Student: The target is the thioredoxin domain of Arabidopsis thaliana 5'-adenylylsulfate reductase-like 7.

Target sequence: SVIEQKCPRSLYPSPPIEVDGDLLDKLMDANHGNAYISILFYTSRCPFSRAVRPKFDVLSSMFPHITHLIVEQSQALPSVFSRYGIHSLPSILMVNQTMKMRYHGPKDLASLIQFYKETTG

Starting minibinder sequence: SEEEAWKAYEESQKEVDKLWEEIYKLIEEIKELLEEKGLGPDSPLGKKLKKIKYDLEMVVYRNASNIYGMPEYIEQIKEGIEKLKKLKKELQ

Predicted complex (target, then binder):
Amino acid sequence: SVIEQKCPRSLYPSPPIEVDGDLLDKLMDANHGNAYISILFYTSRCPFSRAVRPKFDVLSSMFPHITHLIVEQSQALPSVFSRYGIHSLPSILMVNQTMKMRYHGPKDLASLIQFYKETTG
Amino acid sequence: SEEEAWKAYEESQKEVDKLWEEIYKLIEEIKELLEEKGLGPDSPLGKKLKKIKYDLEMVVYRNASNIYGMPEYIEQIKEGIEKLKKLKKELQ
């Protein structure tokens, strides 16, 4: 067969989409399929949040079949964080129609890649 | 060092997660007790639950990213847990 792509896996730059709390809720309400959405909740005022942001960009590029969303703390009401079970920042939440999994481990890229593989198989 | 700060923050996050698991369990138990007693969300005890939930949302919002304030954050969460336990006991 023909070699479709020079890389074994076709990766497109697919930057995460920044959303506010209202758009987040709308997108979650509209998610009816088994497709995964990864959500980074962060604040630009936190060094740990800022350190995770470039890694999240890399994850979005590596897993283009997963929609990547970013919610900055000042762009969402406190009730949004409670509704999605976010009690600390930064937090990464992986969801589909039937599953909601918050990441609980080290925020280095290798650990995050492992989380993606384990949750989205 | 940055590595030490990350480890301390991660350990605090595990404690926060455990406390929140307890909070969610207490809230569900209180909701069940309110229903058993025919009390709606606008009853005096239903309003107490709403107030405790709201206060906890504000605790999270103020503290969720503060790596140096985690002991105080954890204490505020524990205070909320005690308020929930008291409300549960009142309903039993």
């Amino acid at each position: 067969s023909v070699i479709e792509q020079k890389c074994p896996r076709s990766l497109y730059p697919s930057p995460p989409i920044e959303v506010d709390g209202d758009l987040l809720d709308k997108l979650m309400d509209a998610n009816h399929g088994n497709a995964y959405i990864s959500i980074l909740f962060y604040t630009s005022r936190c060094p740990f949040s800022r350190a995770v942001r470039p890694k999240f960009d890399v994850l979005s590029s590596m897993f283009p079949h997963i929609t990547h969303l970013i919610v900055e703390q000042s762009q969402a009401l406190p009730s949004v964080f409670s509704r999605y079970g976010i009690h600390s920042l930064p937090s990464i939440l992986m969801v589909n129609q039937t599953m909601k999994m918050r990441y609980h481990g080290p925020k280095d890229l290798a650990s995050l890649i492992q989380f993606y593989k384990e949750t989205t198989g | 060092s940055e590595e030490e700060a990350w480890k301390a923050y991660e350990e605090s996050q595990k404690e926060v997660d455990k406390l929140w698991e307890e909070i969610y369990k207490l809230i569900e138990e209180i909701k069940e007790l309110l229903e058993e007693k025919g009390l709606g969300p606008d009853s005096p005890l239903g309003k107490k639950l709403k107030k405790i939930k709201y206060d906890l949302e504000m605790v999270v919002y103020r503290n969720a990213s503060n790596i140096y304030g985690m002991p105080e954050y954890i204490e505020q969460i524990k205070e909320g847990i005690e308020k929930l336990k008291k409300l549960k006991k009142e309903l039993q």

Every structure and binding outcome here comes from computation rather than measurement.

The first design changes binder Gln13, which lies against target Ser88 and hydrogen-bonds to it, to Asn. What happens to predicted affinity?

Tutor: It holds steady, so the starting design remains the incumbent, the best so far and the base for the next change. The shorter Asn, on the binder's first helix, still touches Ser88 but loses the hydrogen bond, which suggests that bond contributes little.

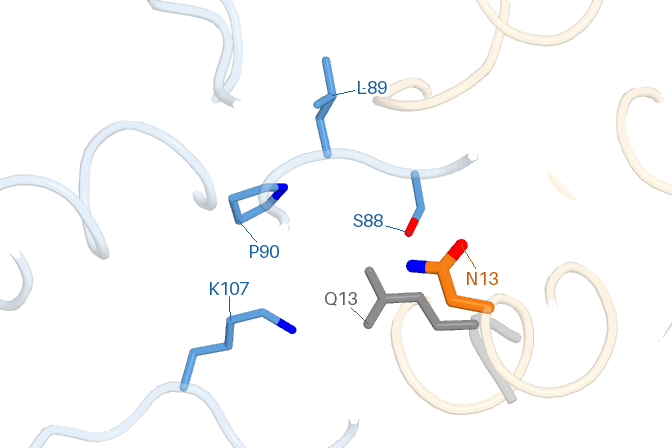
Gln13 to Asn, with the old side chain in gray, the new one in orange, and target Ser88, Leu89, Pro90 and Lys107 in blue. Throughout, dashed lines are the polar contacts of just the one model drawn; some don't hold up in repeat predictions, and the text doesn't count them.

Student: Binder Trp6 rests on target Phe48 and Lys107, while binder Glu57 touches target Ser79 and hydrogen-bonds to Ser82. Would Trp6 to Ile with Glu57 to Tyr bind less well than the incumbent?

Tutor: Yes, it is predicted to bind less well, and neither change is kept. No reliable bound arrangement emerges, so there are no new contacts to read, and either change could be responsible.

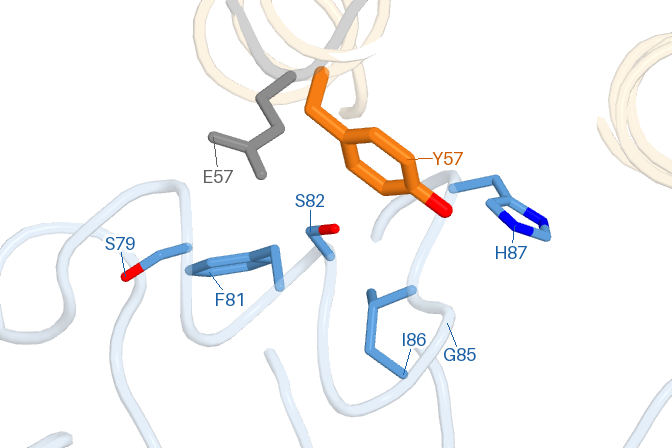
Glu57 to Tyr, with target Ser79, Phe81, Ser82 and His87.

Student: In which direction does Trp6 to Met, at that same contact with target Phe48 and Lys107, push binding?

Tutor: Predicted binding stays put, and so does the incumbent. Met keeps Phe48 and lets go of Lys107, while binder Gln13 gains hydrogen bonds to target Lys107 and the Pro90 backbone. The large indole ring appears dispensable.

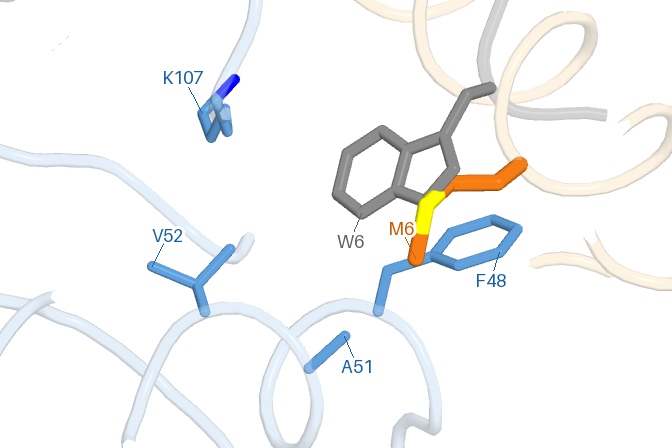
Trp6 to Met, with target Phe48, Ala51, Val52 and Lys107.

Student: Ala64, in a binder loop, touches target Ser88 and shares a backbone hydrogen bond with Leu89. How does predicted affinity respond to Ala64 to Phe?

Tutor: It rises, and this design becomes the incumbent. The backbone bond is gone, but Phe reaches target Gln73, Phe81, His87, Ser88 and Leu89. Its ring probably fills a partly hydrophobic hollow that a methyl group leaves mostly empty.

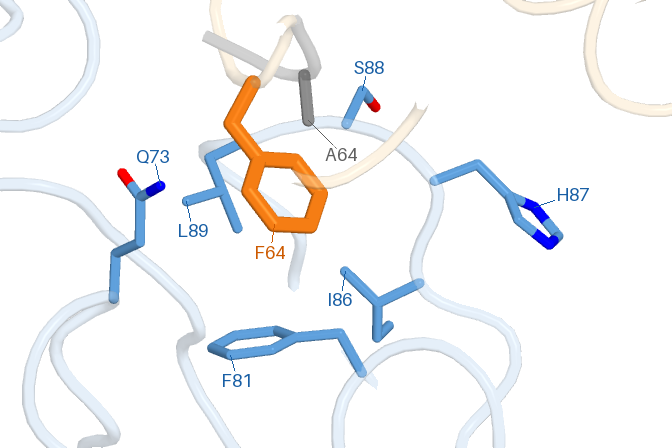
Ala64 to Phe, with target Gln73, Phe81, His87, Ser88 and Leu89.

Student: In this incumbent, Tyr9 on the binder's first helix only grazes target Leu89. Would Tyr9 to Phe weaken binding?

Tutor: No, it is expected to bind about as well, and Tyr9 stays. Without the hydroxyl, the ring settles against target Phe48 and Pro90, but those contacts bring no clear advantage.

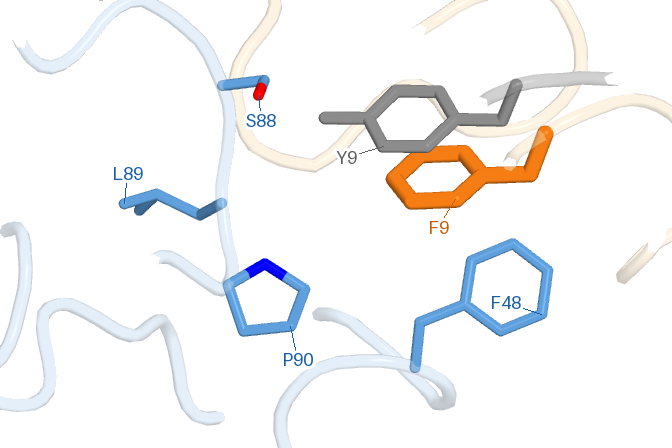
Tyr9 to Phe, with target Phe48, Ser88, Leu89 and Pro90.

Student: Binder Phe64 sits among target Gln73, Phe81 and His87 through Leu89. Which way does Phe64 to Leu move binding?

Tutor: Neither way, by prediction, so Phe64 remains. Leu touches the same residues, adds target Ile86 and restores the backbone bond with Leu89. The hollow seems to need hydrophobic bulk, which need not be aromatic.

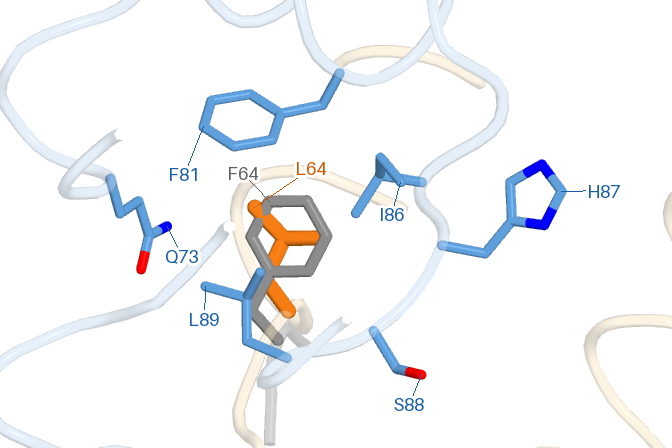
Phe64 to Leu, with target Gln73, Phe81, Ile86 and Leu89.

Student: In that same hollow, what does Phe64 to Tyr do to predicted affinity?

Tutor: It falls, and the incumbent stands. Tyr keeps the ring's contacts and hydrogen-bonds to the backbone of target Ile86. Although the binder's first helix gains contacts, binder Tyr61 loses its packing with target Phe81 and a hydrogen bond to the Gln73 backbone. Fitting in the hydroxyl may disturb that neighbor, and burying a polar group may cost more than its new bond repays.

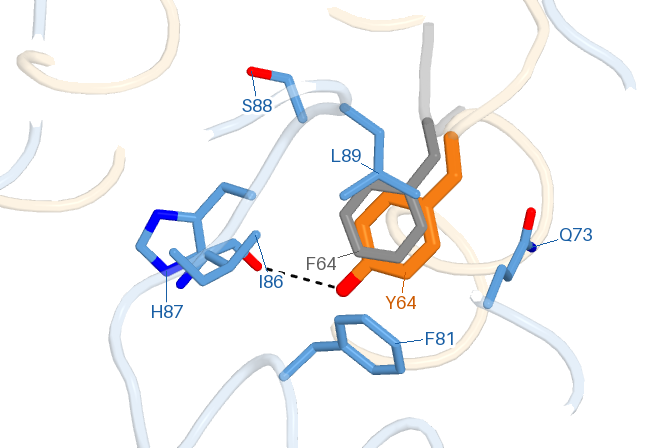
Phe64 to Tyr, with target Gln73, Phe81, Ile86 and Leu89.

Student: Binder Glu57 now leans on target Ser82, and binder loop residue Ser65 brushes target Thr43, Cys46 and Leu89. Would Glu57 to Asn with Ser65 to Met bind less well?

Tutor: Yes, far less well in the prediction, and both are dropped. The binder cannot be placed on the target with confidence. Met might crowd the space beside the loop, or Asn might serve Ser82 poorly, but the two effects cannot be separated.

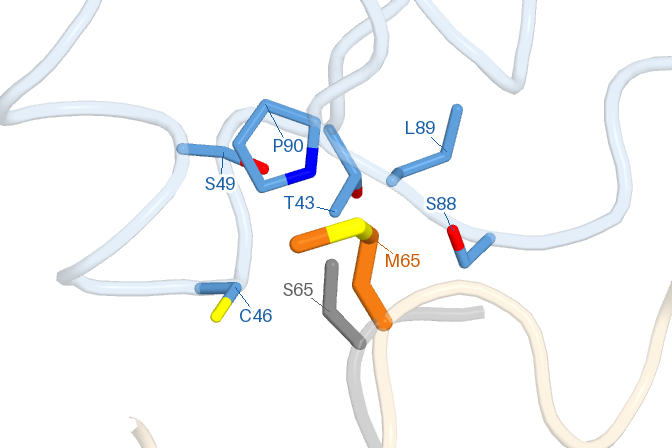
Ser65 to Met, with the variant laid onto the earlier design's pose beside target Thr43, Cys46 and Leu89.

Student: On the binder's first helix, Ala5 has no lasting contact and Trp20 lies against target His87. Where do Ala5 to Leu and Trp20 to Phe together push binding?

Tutor: Predicted binding goes up, and both enter the incumbent. Leu5 just reaches target Phe48, and Phe20 keeps the His87 contact. Leu may extend the hydrophobic surface, or the smaller ring may fit His87 more comfortably, but neither can take the credit alone.

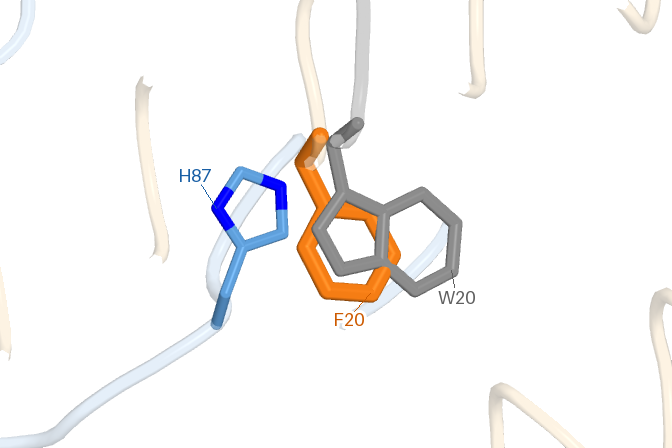
Trp20 to Phe, with target His87.

Student: Binder Phe64 now contacts target Gln73, Phe81 and Ile86 through Leu89. Describe the effect of Phe64 to Asp on predicted affinity.

Tutor: It falls steeply, so Phe64 is retained. Asp makes no stable contact with the target. Binder Tyr61 also loses its packing with target Gln73, and binder Ile67 leaves target Phe48. A short, charged side chain probably prefers water to this hollow, and new hydrogen bonds from the first helix do not compensate.

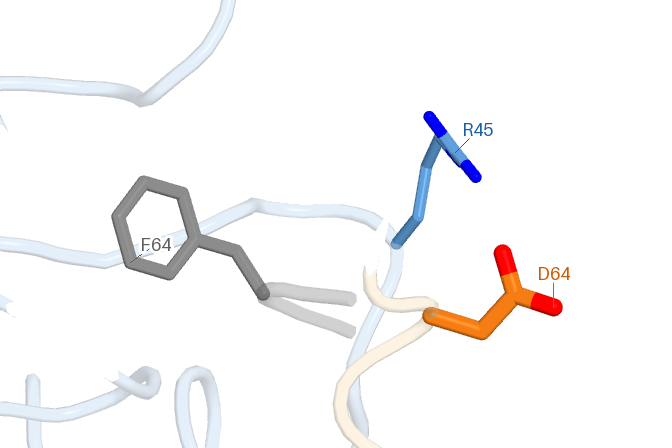
Phe64 to Asp, with the old binder laid onto the new pose and target Arg45 drawn.

Student: Binder Trp6 now touches just target Phe48. Would the Trp6 to Glu design bind less well than the incumbent?

Tutor: No, it is predicted to bind better, and it takes over. Glu still lies against Phe48. Binder Gln13 gains hydrogen bonds to target Lys107 and the Pro90 backbone, while binder Asp17 loses a salt bridge to target Arg102. Met at position 6 brings the same Gln13 bonds without a gain, so they are an incomplete explanation. Perhaps the negative charge suits the neighborhood of Lys107.

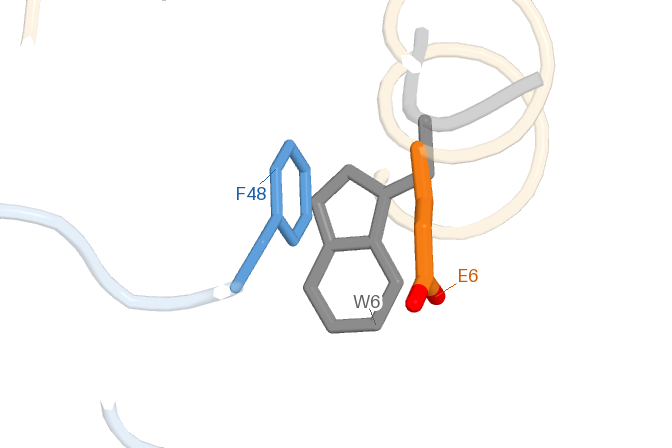
Trp6 to Glu, with target Phe48.

Student: Met58, on the binder's second helix, rests on target Pro78. In which direction does Met58 to Gln take binding?

Tutor: Modelled binding stays where it is, and Met58 is kept. The more polar Gln only skims Pro78, so close packing there seems to matter little.

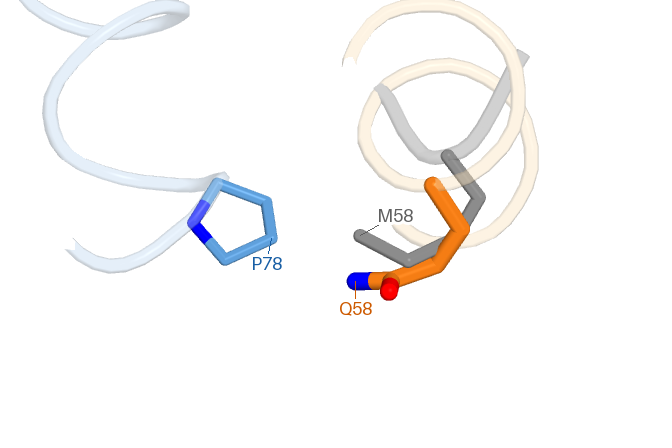
Met58 to Gln, with target Pro78.

Student: Binder Phe20 sits against target His87. What becomes of predicted affinity with Phe20 to Val?

Tutor: It drops sharply, and Phe20 stays. Val still touches His87, and binder Glu21 gains a salt bridge to target Arg102. However, binder Tyr9 loses its hydrogen bond to target Leu89, and binder Gln13 loses those to target Ser88 and Pro90. The small, branched Val, which also suits helices poorly, may alter how the whole first helix sits.

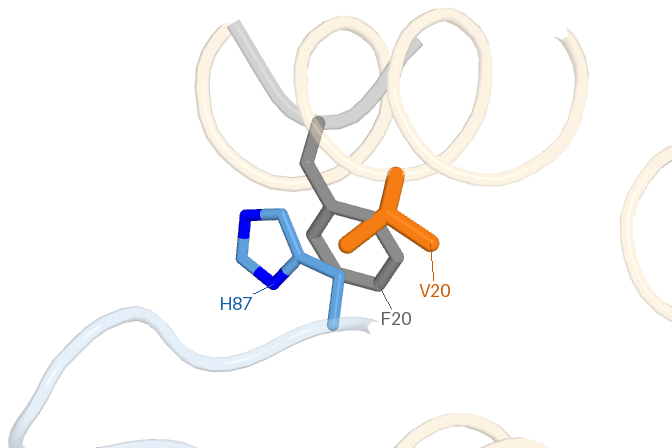
Phe20 to Val, with target His87.

Student: Binder Ser65 now lightly touches target Thr43 and Arg45. Would Ser65 to Gly make a weaker binder?

Tutor: No, a stronger one by prediction, and it becomes the incumbent. Gly grazes target Thr43 and Cys46, and binder Gln13 loses its bond to target Lys107. The contacts do not explain the gain. Gly may let the loop adopt a shape that a side chain would hinder.

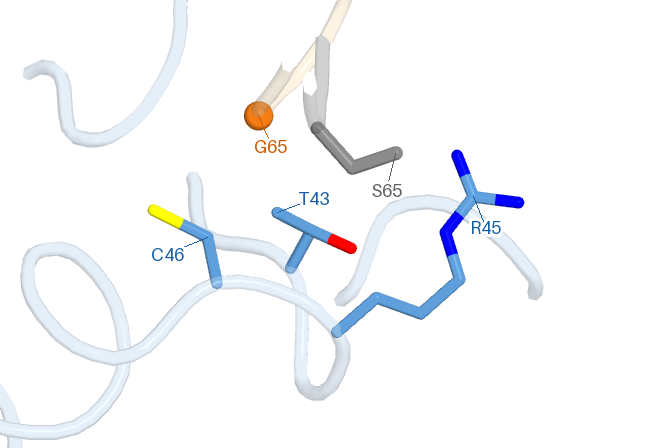
Ser65 to Gly, with target Thr43, Arg45 and Cys46.

Student: Binder Gln13 hydrogen-bonds to target Ser88 and the Pro90 backbone. Which way does Gln13 to Glu push binding?

Tutor: Computed binding does not shift appreciably, so Gln13 remains. Glu keeps the packing and bond with Ser88 but loses the Pro90 bond, as expected of a carboxylate that cannot donate to a backbone carbonyl. That bond looks optional too.

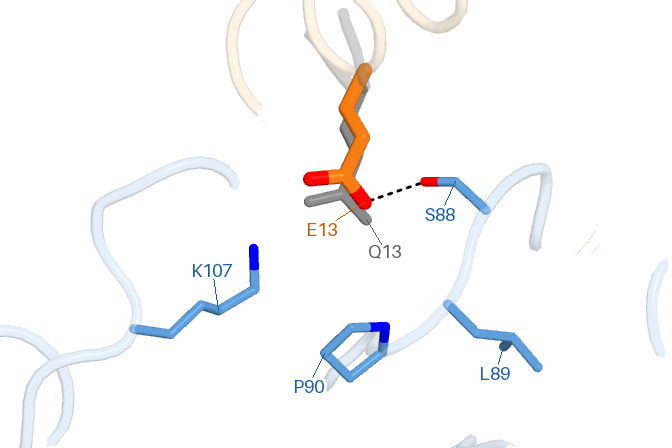
Gln13 to Glu, with target Ser88, Leu89, Pro90 and Lys107.

Student: Binder Met58 still lies on target Pro78. How does Met58 to Phe affect predicted affinity?

Tutor: It holds steady, and the incumbent is unchanged. Phe makes only glancing contact with Pro78, and binder Glu57 slips off that proline. The added bulk apparently finds nothing useful to fill.

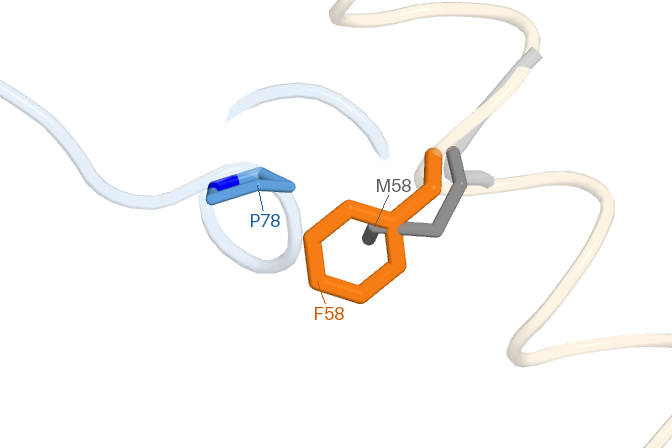
Met58 to Phe, with target Pro78.

Student: Binder Tyr54, on the second helix, has no consistent target contact, whereas Phe64 fills the hollow by target Phe81 and Leu89. Would Tyr54 to His with Phe64 to Ala bind less well?

Tutor: Yes, predicted binding is weaker, and neither is adopted. His54 likewise stays clear of the target, and Ala64 touches only Leu89. Emptying the hollow is the likelier cause, given the earlier comparison of Ala and Phe, though His54 may contribute.

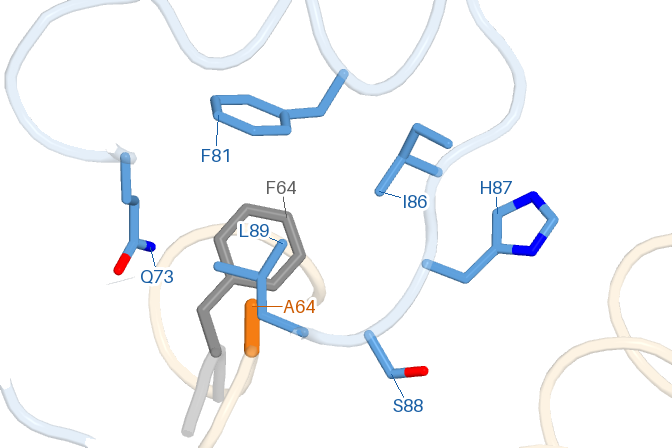
Phe64 to Ala, with target Gln73, Phe81, Ile86 and Leu89.

Student: Binder Gln13 bonds to target Ser88 and Pro90, and binder Lys14 brushes target His104. Where do Gln13 to His and Lys14 to Glu send binding?

Tutor: Predicted binding stays about level, and the incumbent holds. His13 touches Ser88 without those hydrogen bonds, and Glu14 has no regular partner. Binder Asp17 loses its bonds to target His87 and His104, while binder Glu2 and Tyr9 pick up target Phe48 and Cys46, respectively. The new packing may offset the lost polar contacts.

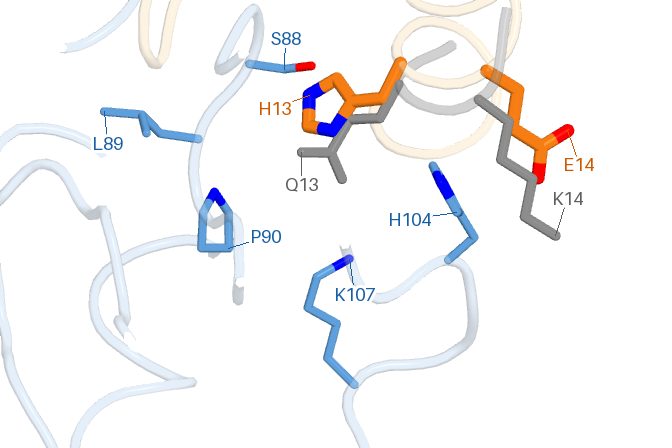
Gln13 to His and Lys14 to Glu, with target Ser88, Pro90, His104 and Lys107.

Student: Which design comes out best overall?

Tutor: The one carrying Ala5 to Leu, Trp6 to Glu, Trp20 to Phe, Ala64 to Phe and Ser65 to Gly. It is predicted to bind far better than the start, and its interface is modelled with confidence.

Its sequence is: SEEELEKAYEESQKEVDKLFEEIYKLIEEIKELLEEKGLGPDSPLGKKLKKIKYDLEMVVYRNFGNIYGMPEYIEQIKEGIEKLKKLKKELQ

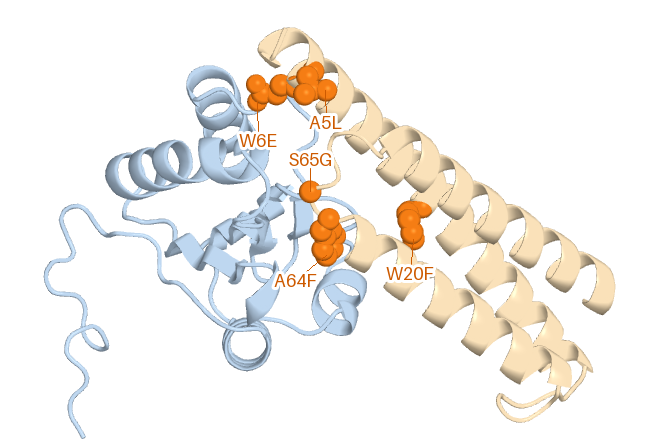
The whole final complex, with the target in pale blue, the binder in pale orange and the side chains that differ from the start as orange spheres.

Student: So what does this target want from a binder?

Tutor: The predictions favor a large nonpolar side chain, Phe or Leu, at binder position 64, in the hollow formed by target Gln73, Phe81 and Ile86 through Leu89, with Gly next door at 65. At binder position 20 they favor an aromatic ring against target His87. Around target Phe48, binder position 6 does better with Glu than Trp, and position 9 accepts Tyr or Phe. Binder Leu5 joins that patch, though it is favored only as part of a pair with Phe20.

In the model, binder Tyr24, Val60 and Tyr73 also engage target His87, binder Tyr61 spans target Gln73, Pro78 and Phe81, and binder Ile67 covers target Cys46 through Phe48, but no design tests replacements for them. Binder positions 13 and 58 tolerate the alternatives tried.

The predictions argue against Ala, Asp or Tyr at binder position 64 and Val at 20. They also suggest caution in replacing binder Glu57 or putting bulk at 65, although those losses come only from paired changes. Overall, they favor well-fitted hydrophobic packing more consistently than added hydrogen bonds or salt bridges.